Designing a nanobody against the PGDYG protein

The starting design is a 121-residue nanobody that meets its target, the PGDYG protein, with both loops and framework.

Target sequence: MNYKVEVKCQAVQFDGNLVNMPNWFLDRFAVAKQNNEWLLFDDDNGESVIQLGDYVVLYPDDGLEIVPADVFATRFTAYA

Starting nanobody: QVQLQESGGGLVQPGGSLRLSCAASGRVRSINPASWFRQAPGKEREFVATATFNLGRSFYADSVQGRFTVSRDNAKNTVYLQMNSLKPEDTAVYYCAIRVTLRSGERRGYWGQGTQVTVSS

The two are predicted to dock like this:
């Protein structure tokens, strides 16, 4: 049996500062830059490498994914 | 609710030192992590430093490495940025960004209002 389901998520594009980040980002994450590399700190998942322009995606089960912008454009669709 | 009060900015000559403070009030159990950003006139806000106090790690922008130190006093719910060997290019408004754990156990992130640092002869 093959099944599929639509999964809705929240996402924000990382731009190297926190000015435009939504509250759910600020409540869970911090960032740092070291040696021209950005790091994302998550209380639950530790530290991850992130690039400018990547999307930070938060799923309903609190799952986290860091998605390159070109991959995000092909995998995700905005909805209203 | 939690309120942040930034302080410690001002005018200083090149080579001088300042200590910025970011104090949280309210029902705060702890602060972790803490970051500092800065914004010079006509520029985007840029990363300065982050400390992950629970892991004992600190990260600094290349331009401030070895001159700036992030610390905290958990009893006072205050985070500090010690700035030594200040240069004119350090002139900016400095913003703290901290995450607090409330006494309820809830975690919340806050921006400070910013404090001006001016390094000039």
């Amino acid at each position: 049996m093959n099944y599929k389901v639509e999964v809705k998520c929240q996402a924000v594009q990382f731009d190297g500062n926190l000015v435009n980040m939504p509250n759910w980002f600020l409540d869970r994450f911090a960032v740092a830059k070291q040696n021209n590399e950005w790091l994302l700190f998550d209380d639950d998942n530790g530290e991850s490498v992130i690039q400018l322009g990547d999307y930070v995606v938060l799923y309903p089960d609190d799952g986290l994914e860091i998605v390159p912008a070109d991959v995000f454009a092909t995998r995700f669709t905005a909805y209203a | 609710q939690v309120q942040l009060q930034e302080s410690g900015g001002g005018l200083v000559q090149p080579g001088g030192s300042l200590r910025l403070s970011c104090a949280a009030s309210g029902r705060v159990r702890s602060i972790n992590p803490a970051s500092w950003f800065r914004q010079a006139p006509g520029k985007e806000r840029e990363f300065v430093a982050t400390a992950t106090f629970n892991l004992g790690r600190s990260f600094y922008a290349d331009s401030v490495q070895g001159r700036f130190t992030v610390s905290r006093d958990n009893a006072k719910n205050t985070v500090y940025l010690q700035m030594n060997s200040l240069k004119p290019e350090d002139t900016a408004v400095y913003y703290c960004a901290i995450r607090v754990t409330l006494r309820s156990g809830e975690r919340r992130g806050y921006w400070g209002q910013g404090t001006q640092v001016t390094v000039s002869s």

Residues are numbered sequentially along each chain, without an antibody scheme. The binder's CDR2 lies against target strands bearing Ala32 and Phe41, its CDR3 reaches target Asp27, Arg28 and Asp43, and its framework Phe37 and Trp111 rest on target Leu18. All structures and effects on binding are computed, and none has been tested experimentally. Each mutant is built on the best design so far, called the current lead.

What does R108G+G109E do in CDR3? Binder Arg108 forms a salt bridge with target Asp27, and the backbone of Gly109 hydrogen-bonds to the same residue. Predicted affinity falls sharply, and no reliable bound arrangement emerges. Trading a positive charge for a negative one near Asp27 may cause repulsion.

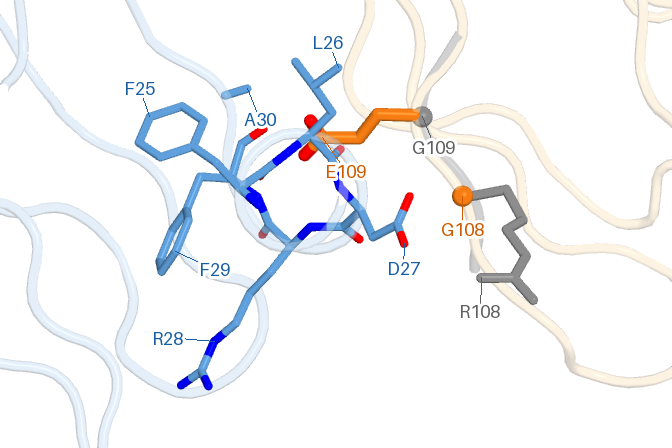
G109E and R108G laid onto the earlier pose near target Asp27, with old side chains gray, new ones orange and target residues blue. In every panel, a dashed line is a polar contact in that particular model; a bond that most other predictions lack is treated as absent in the text.

How does R99N fare? Arg99 in CDR3 lies against target Arg28, hydrogen-bonds to its backbone and pairs with target Asp43. The replacement is predicted to be harmless, though it brings no gain and is not kept. Asn99 bonds to the backbone of target Leu26 instead, which may offset the lost contacts.

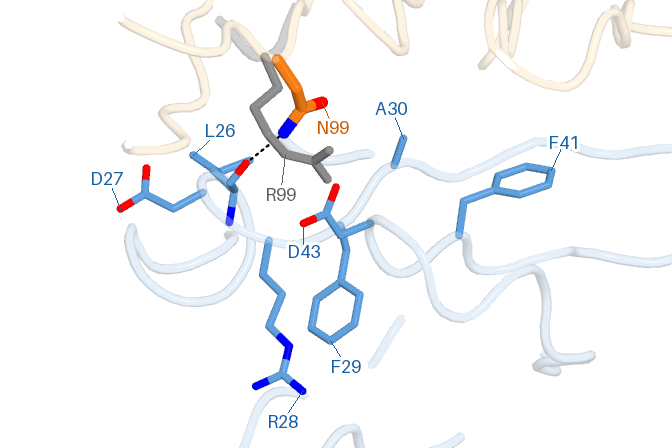
R99N with target Leu26 through Ala30, Phe41 and Asp43.

What about F59Y+A97D? Binder Phe59 covers target Ala32, Gln34, Leu39 and Phe41, while Ala97 makes no lasting contact. This mutant is expected to be a weaker binder. Tyr59 keeps the packing and adds a hydrogen bond to target Glu47, while Asp97 grazes target Leu18. A charge beside that leucine may be costly, but neither replacement is tried alone.

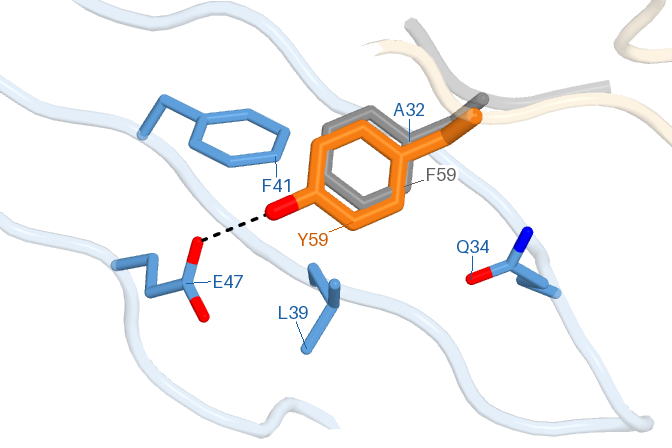
F59Y with target Ala32, Gln34, Leu39, Phe41 and Glu47.

What follows from S35A+R108Y? Ser35 in CDR1 only brushes target Ala30 and Val31, and binder Arg108 pairs with target Asp27. The combination is predicted to be very damaging. The model finds no convincing placement, leaving no contacts to show which replacement matters.

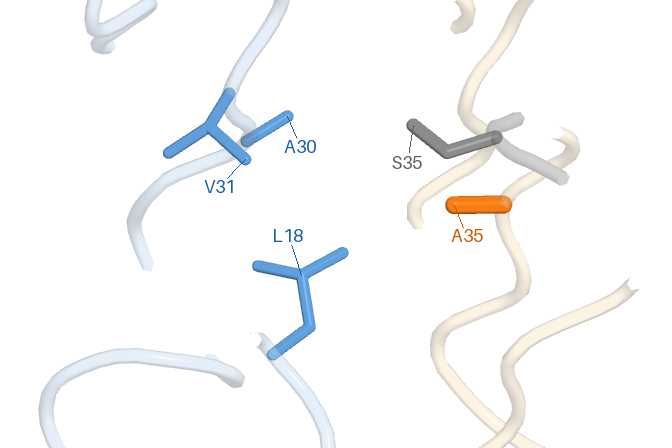
S35A near target Leu18, Ala30 and Val31.

How does the complex respond to T52R+R99S? Thr52 in CDR2 rests on target Phe41, and binder Arg99 engages target Arg28 and Asp43. The pair is predicted to be tolerated, with no real change, so the current lead stays. Arg52 still meets Phe41, bonds to the backbone of target Asp43, Asp44 and Gly46, and pairs with Glu47. Ser99 hardly reaches target Asp27, so gains and losses may cancel.

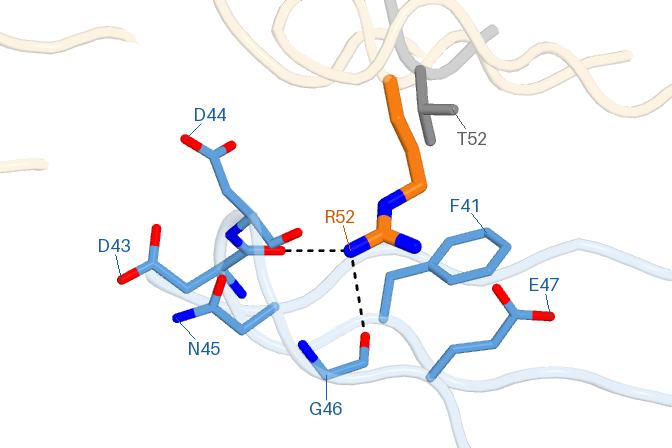
T52R with target Phe41 and Asp43 through Glu47.

What happens with S35W+R99E? Binder Ser35 skims target Ala30 and Val31, while Arg99 contacts target Arg28 and Asp43. The mutant is predicted to destabilize the complex severely and has no dependable pose. Tryptophan may be too bulky here, and glutamate could be repelled by the target's nearby aspartates.

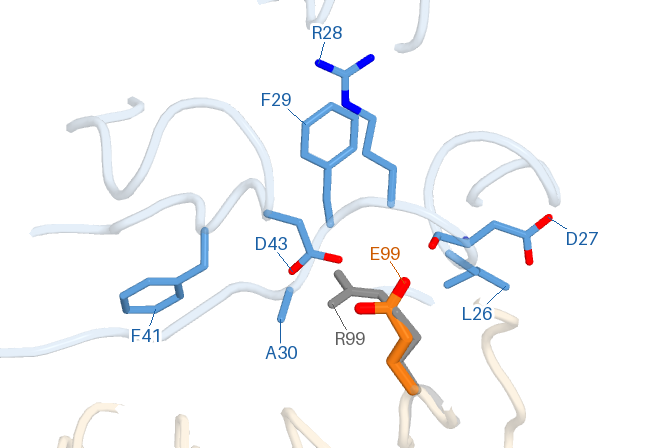
R99E laid onto the earlier pose near target Asp27, Arg28 and Asp43.

And S35L+R57H? Besides Ser35, with its light touch on target Ala30 and Val31, this replaces CDR2 Arg57, the salt-bridge partner of target Glu47. Predicted affinity falls steeply, with no trustworthy complex. Three different replacements of Ser35 now share this result, suggesting that serine matters, although each comes with a second change.

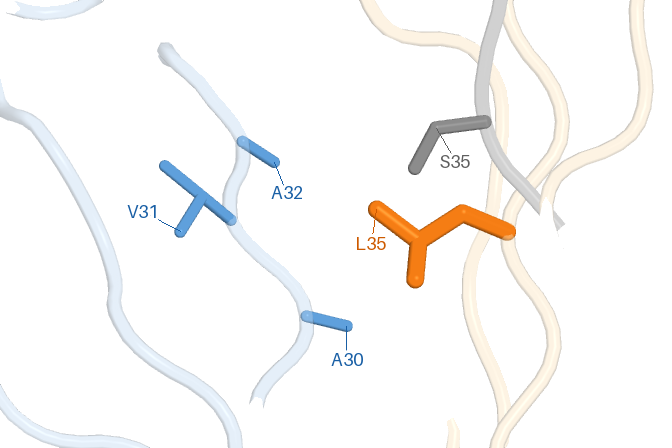
S35L near target Ala30, Val31 and Ala32.

What is the effect of T52Q+R99A? Binder Thr52 touches target Phe41, and Arg99 holds target Arg28 and Asp43. The pair is predicted to be harmful. The nanobody shifts, Gln52 has no stable contact, Ala99 just grazes target Leu26, and binder Arg108 loses target Asp27. Perhaps nothing here compensates for the missing Arg99 contacts.

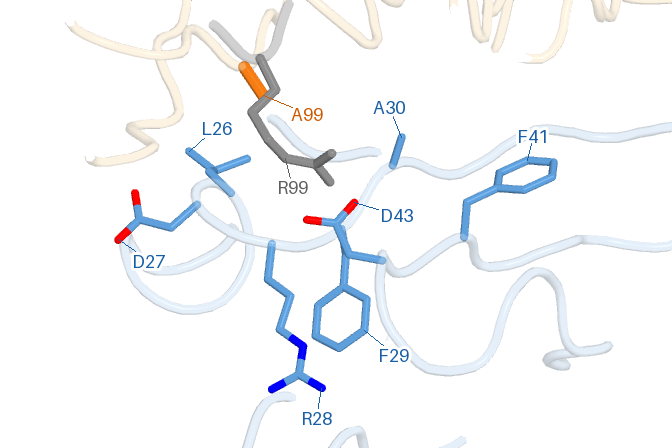
R99A with target Leu26 through Ala30, Phe41 and Asp43.

Where does P33F+R99N take the design? Pro33 in CDR1 touches only target Ala30, while Arg99 engages target Arg28 and Asp43. This mutant is expected to be a stronger binder and becomes the current lead. Phe33 spreads across target Arg28, Phe29, Ala30 and Asp43. Binder Asn99 bonds to the backbone of target Leu26 and Asp27, and binder Asn54 gains a hydrogen bond to Asp43. Since R99N alone is neutral, the broad aromatic ring probably supplies the gain.

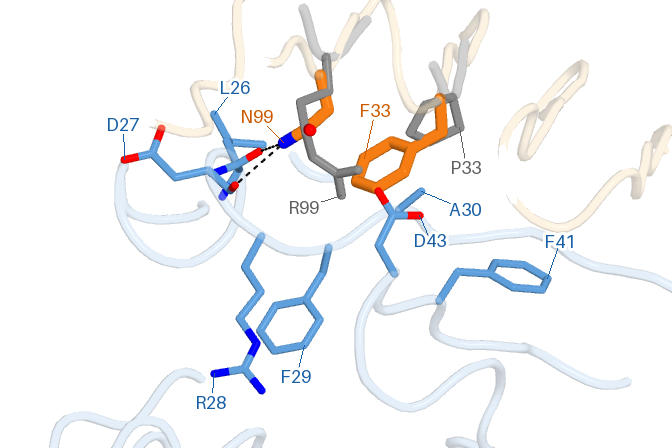
R99N and P33F with target Leu26 through Ala30, Phe41 and Asp43.

What does T50A+G109W bring? Thr50 in CDR2 hydrogen-bonds to the backbone of target Val31, and the backbone of binder Gly109 bonds to target Asp27. The pair is predicted to be very harmful, yielding no credible pose. Tryptophan may not fit where glycine sits so close to the target, and alanine may leave a gap.

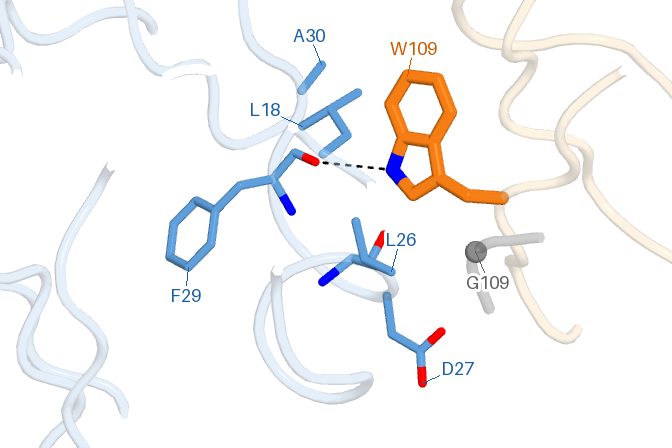
G109W near target Leu18, Leu26, Asp27, Phe29 and Ala30.

How about F33E+G109P? Binder Phe33 covers target Arg28 through Ala30 and Asp43, while Gly109 makes its backbone bond to Asp27. Predicted affinity falls drastically, and the placement becomes uncertain. Glutamate swaps the ring for a charge near Asp43, and proline lacks a backbone NH to donate, so either could be responsible.

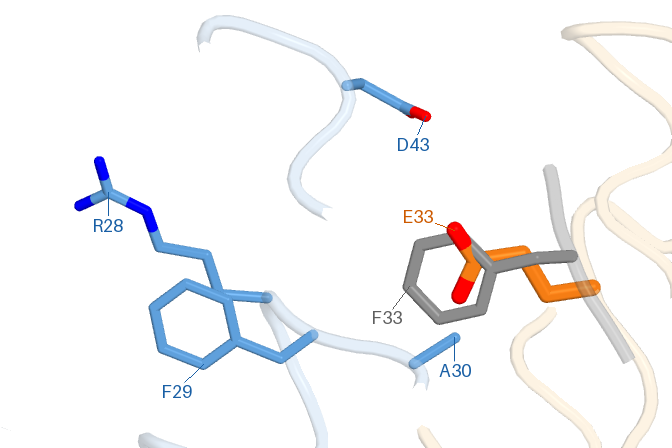
F33E near target Arg28, Phe29, Ala30 and Asp43.

What comes of N99L+R108Q? Binder Asn99 bonds to the backbone of target Leu26 and Asp27, and Arg108 pairs with Asp27. The mutant is predicted to destabilize the complex. Leu99 lies against target Asp27, Arg28 and Phe29, while Gln108 scarcely reaches Asp27. The added packing may not repay the lost polar contacts, though the two effects cannot be separated.

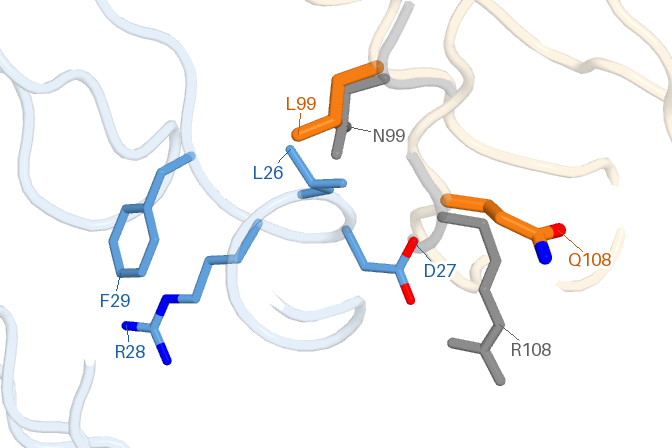
N99L and R108Q with target Leu26 through Phe29.

What does G109A do by itself? Binder Gly109 holds target Asp27 through its backbone. Predicted affinity is essentially unchanged, and the current lead stays. Ala109 preserves the bond and touches target Leu26, so there appears to be room for a methyl group.

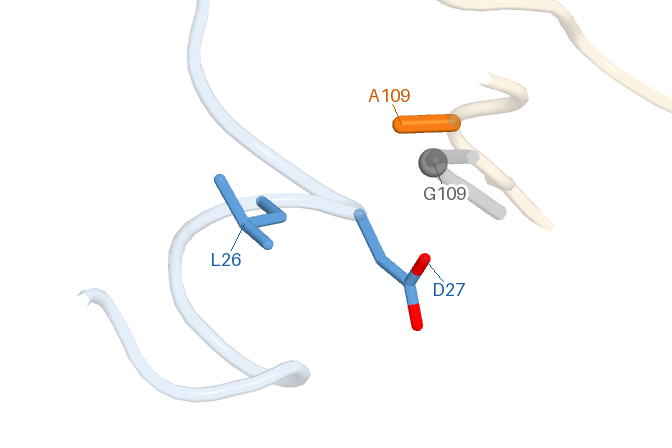
G109A with target Leu26 and Asp27.

How does R57G affect the complex? Binder Arg57 forms a salt bridge with target Glu47. The replacement is predicted to be advantageous and is carried forward. Gly57 makes no lasting contact, and binder Arg108 also loses its bridge to target Asp27. However, binder Phe33 and Leu55 now rest on target Phe41, with Leu55 also meeting Gly46. Glycine may let CDR2 settle into packing that outweighs both bridges.

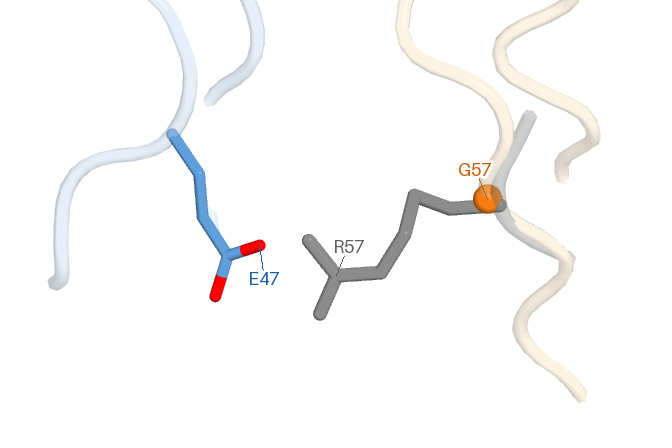
R57G near target Glu47.

What happens with T50V+G109A? Binder Thr50 bonds to the backbone of target Val31 and touches Phe41, while Gly109 bonds to target Asp27. The pair is predicted to be helpful and joins the current lead. Val50 lightly contacts target Ala30, Val31, Ala32 and Phe41, and Ala109 keeps the backbone bond. Binder Tyr60 and Asp62 gain hydrogen bonds to target Gln34 and Asn35, respectively, while some other packing is lost. G109A is neutral on an earlier lead, which hints that valine suits this nonpolar patch, but T50V is never tried alone.

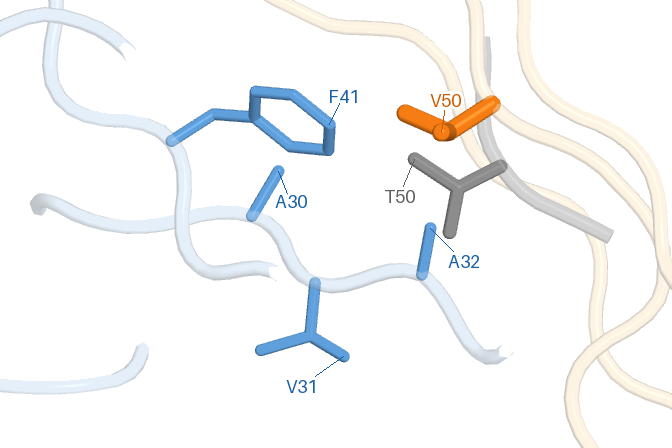
T50V with target Ala30, Val31, Ala32 and Phe41.

What does F59L do? Binder Phe59 spans target Ala32, Leu39 and Phe41. This mutant is expected to be a much weaker binder and is set aside. Leu59 reaches only Phe41, and binder Leu55 loses its hold on target Phe41 and Gly46. Leucine is probably too small to cover the patch as a flat ring does.

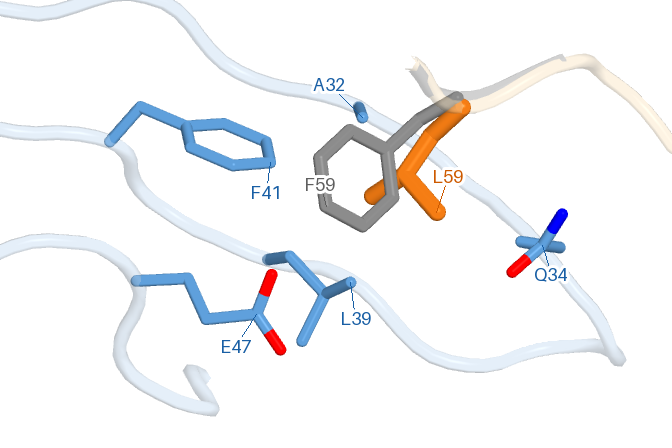
F59L with target Ala32, Gln34, Leu39, Phe41 and Glu47.

The best design overall carries P33F+T50V+R57G+R99N+G109A. It is expected to be a much stronger binder than the start, and its interface is modeled with confidence.

Final nanobody: QVQLQESGGGLVQPGGSLRLSCAASGRVRSINFASWFRQAPGKEREFVAVATFNLGGSFYADSVQGRFTVSRDNAKNTVYLQMNSLKPEDTAVYYCAINVTLRSGERRAYWGQGTQVTVSS

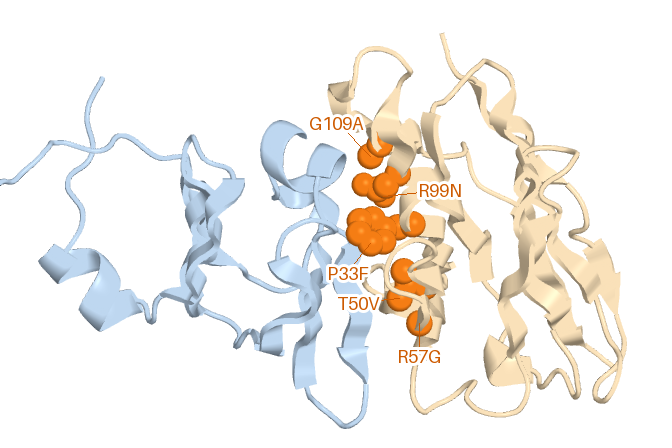
The final complex, with the target pale blue, the binder pale orange and side chains that differ from the start as orange spheres.

For this target, the predictions favor broad nonpolar coverage of Ala30, Ala32, Leu39 and Phe41. On the binder, that means aromatic rings at 33 and 59, supported by Phe47, Val50, Thr52 and Leu55, with glycine at 57. Binder Phe37 and Trp111 cover target Leu18. Around this core, the favored design bonds Asn99 to the backbone of target Leu26 and Asp27, keeps glycine or alanine at 109 for its backbone bond to Asp27, and meets target Asp42, Asp43 and Asp44 with Asn54 and Arg107.

The predictions argue against leucine at binder position 59. Evidence from paired replacements also cautions against acidic residues at 33, 97, 99 or 109, tryptophan or proline at 109, and replacing Ser35 or Arg108, even though Arg108 ends without its salt bridge. In these models, close packing appears to count for more than keeping every charged pair.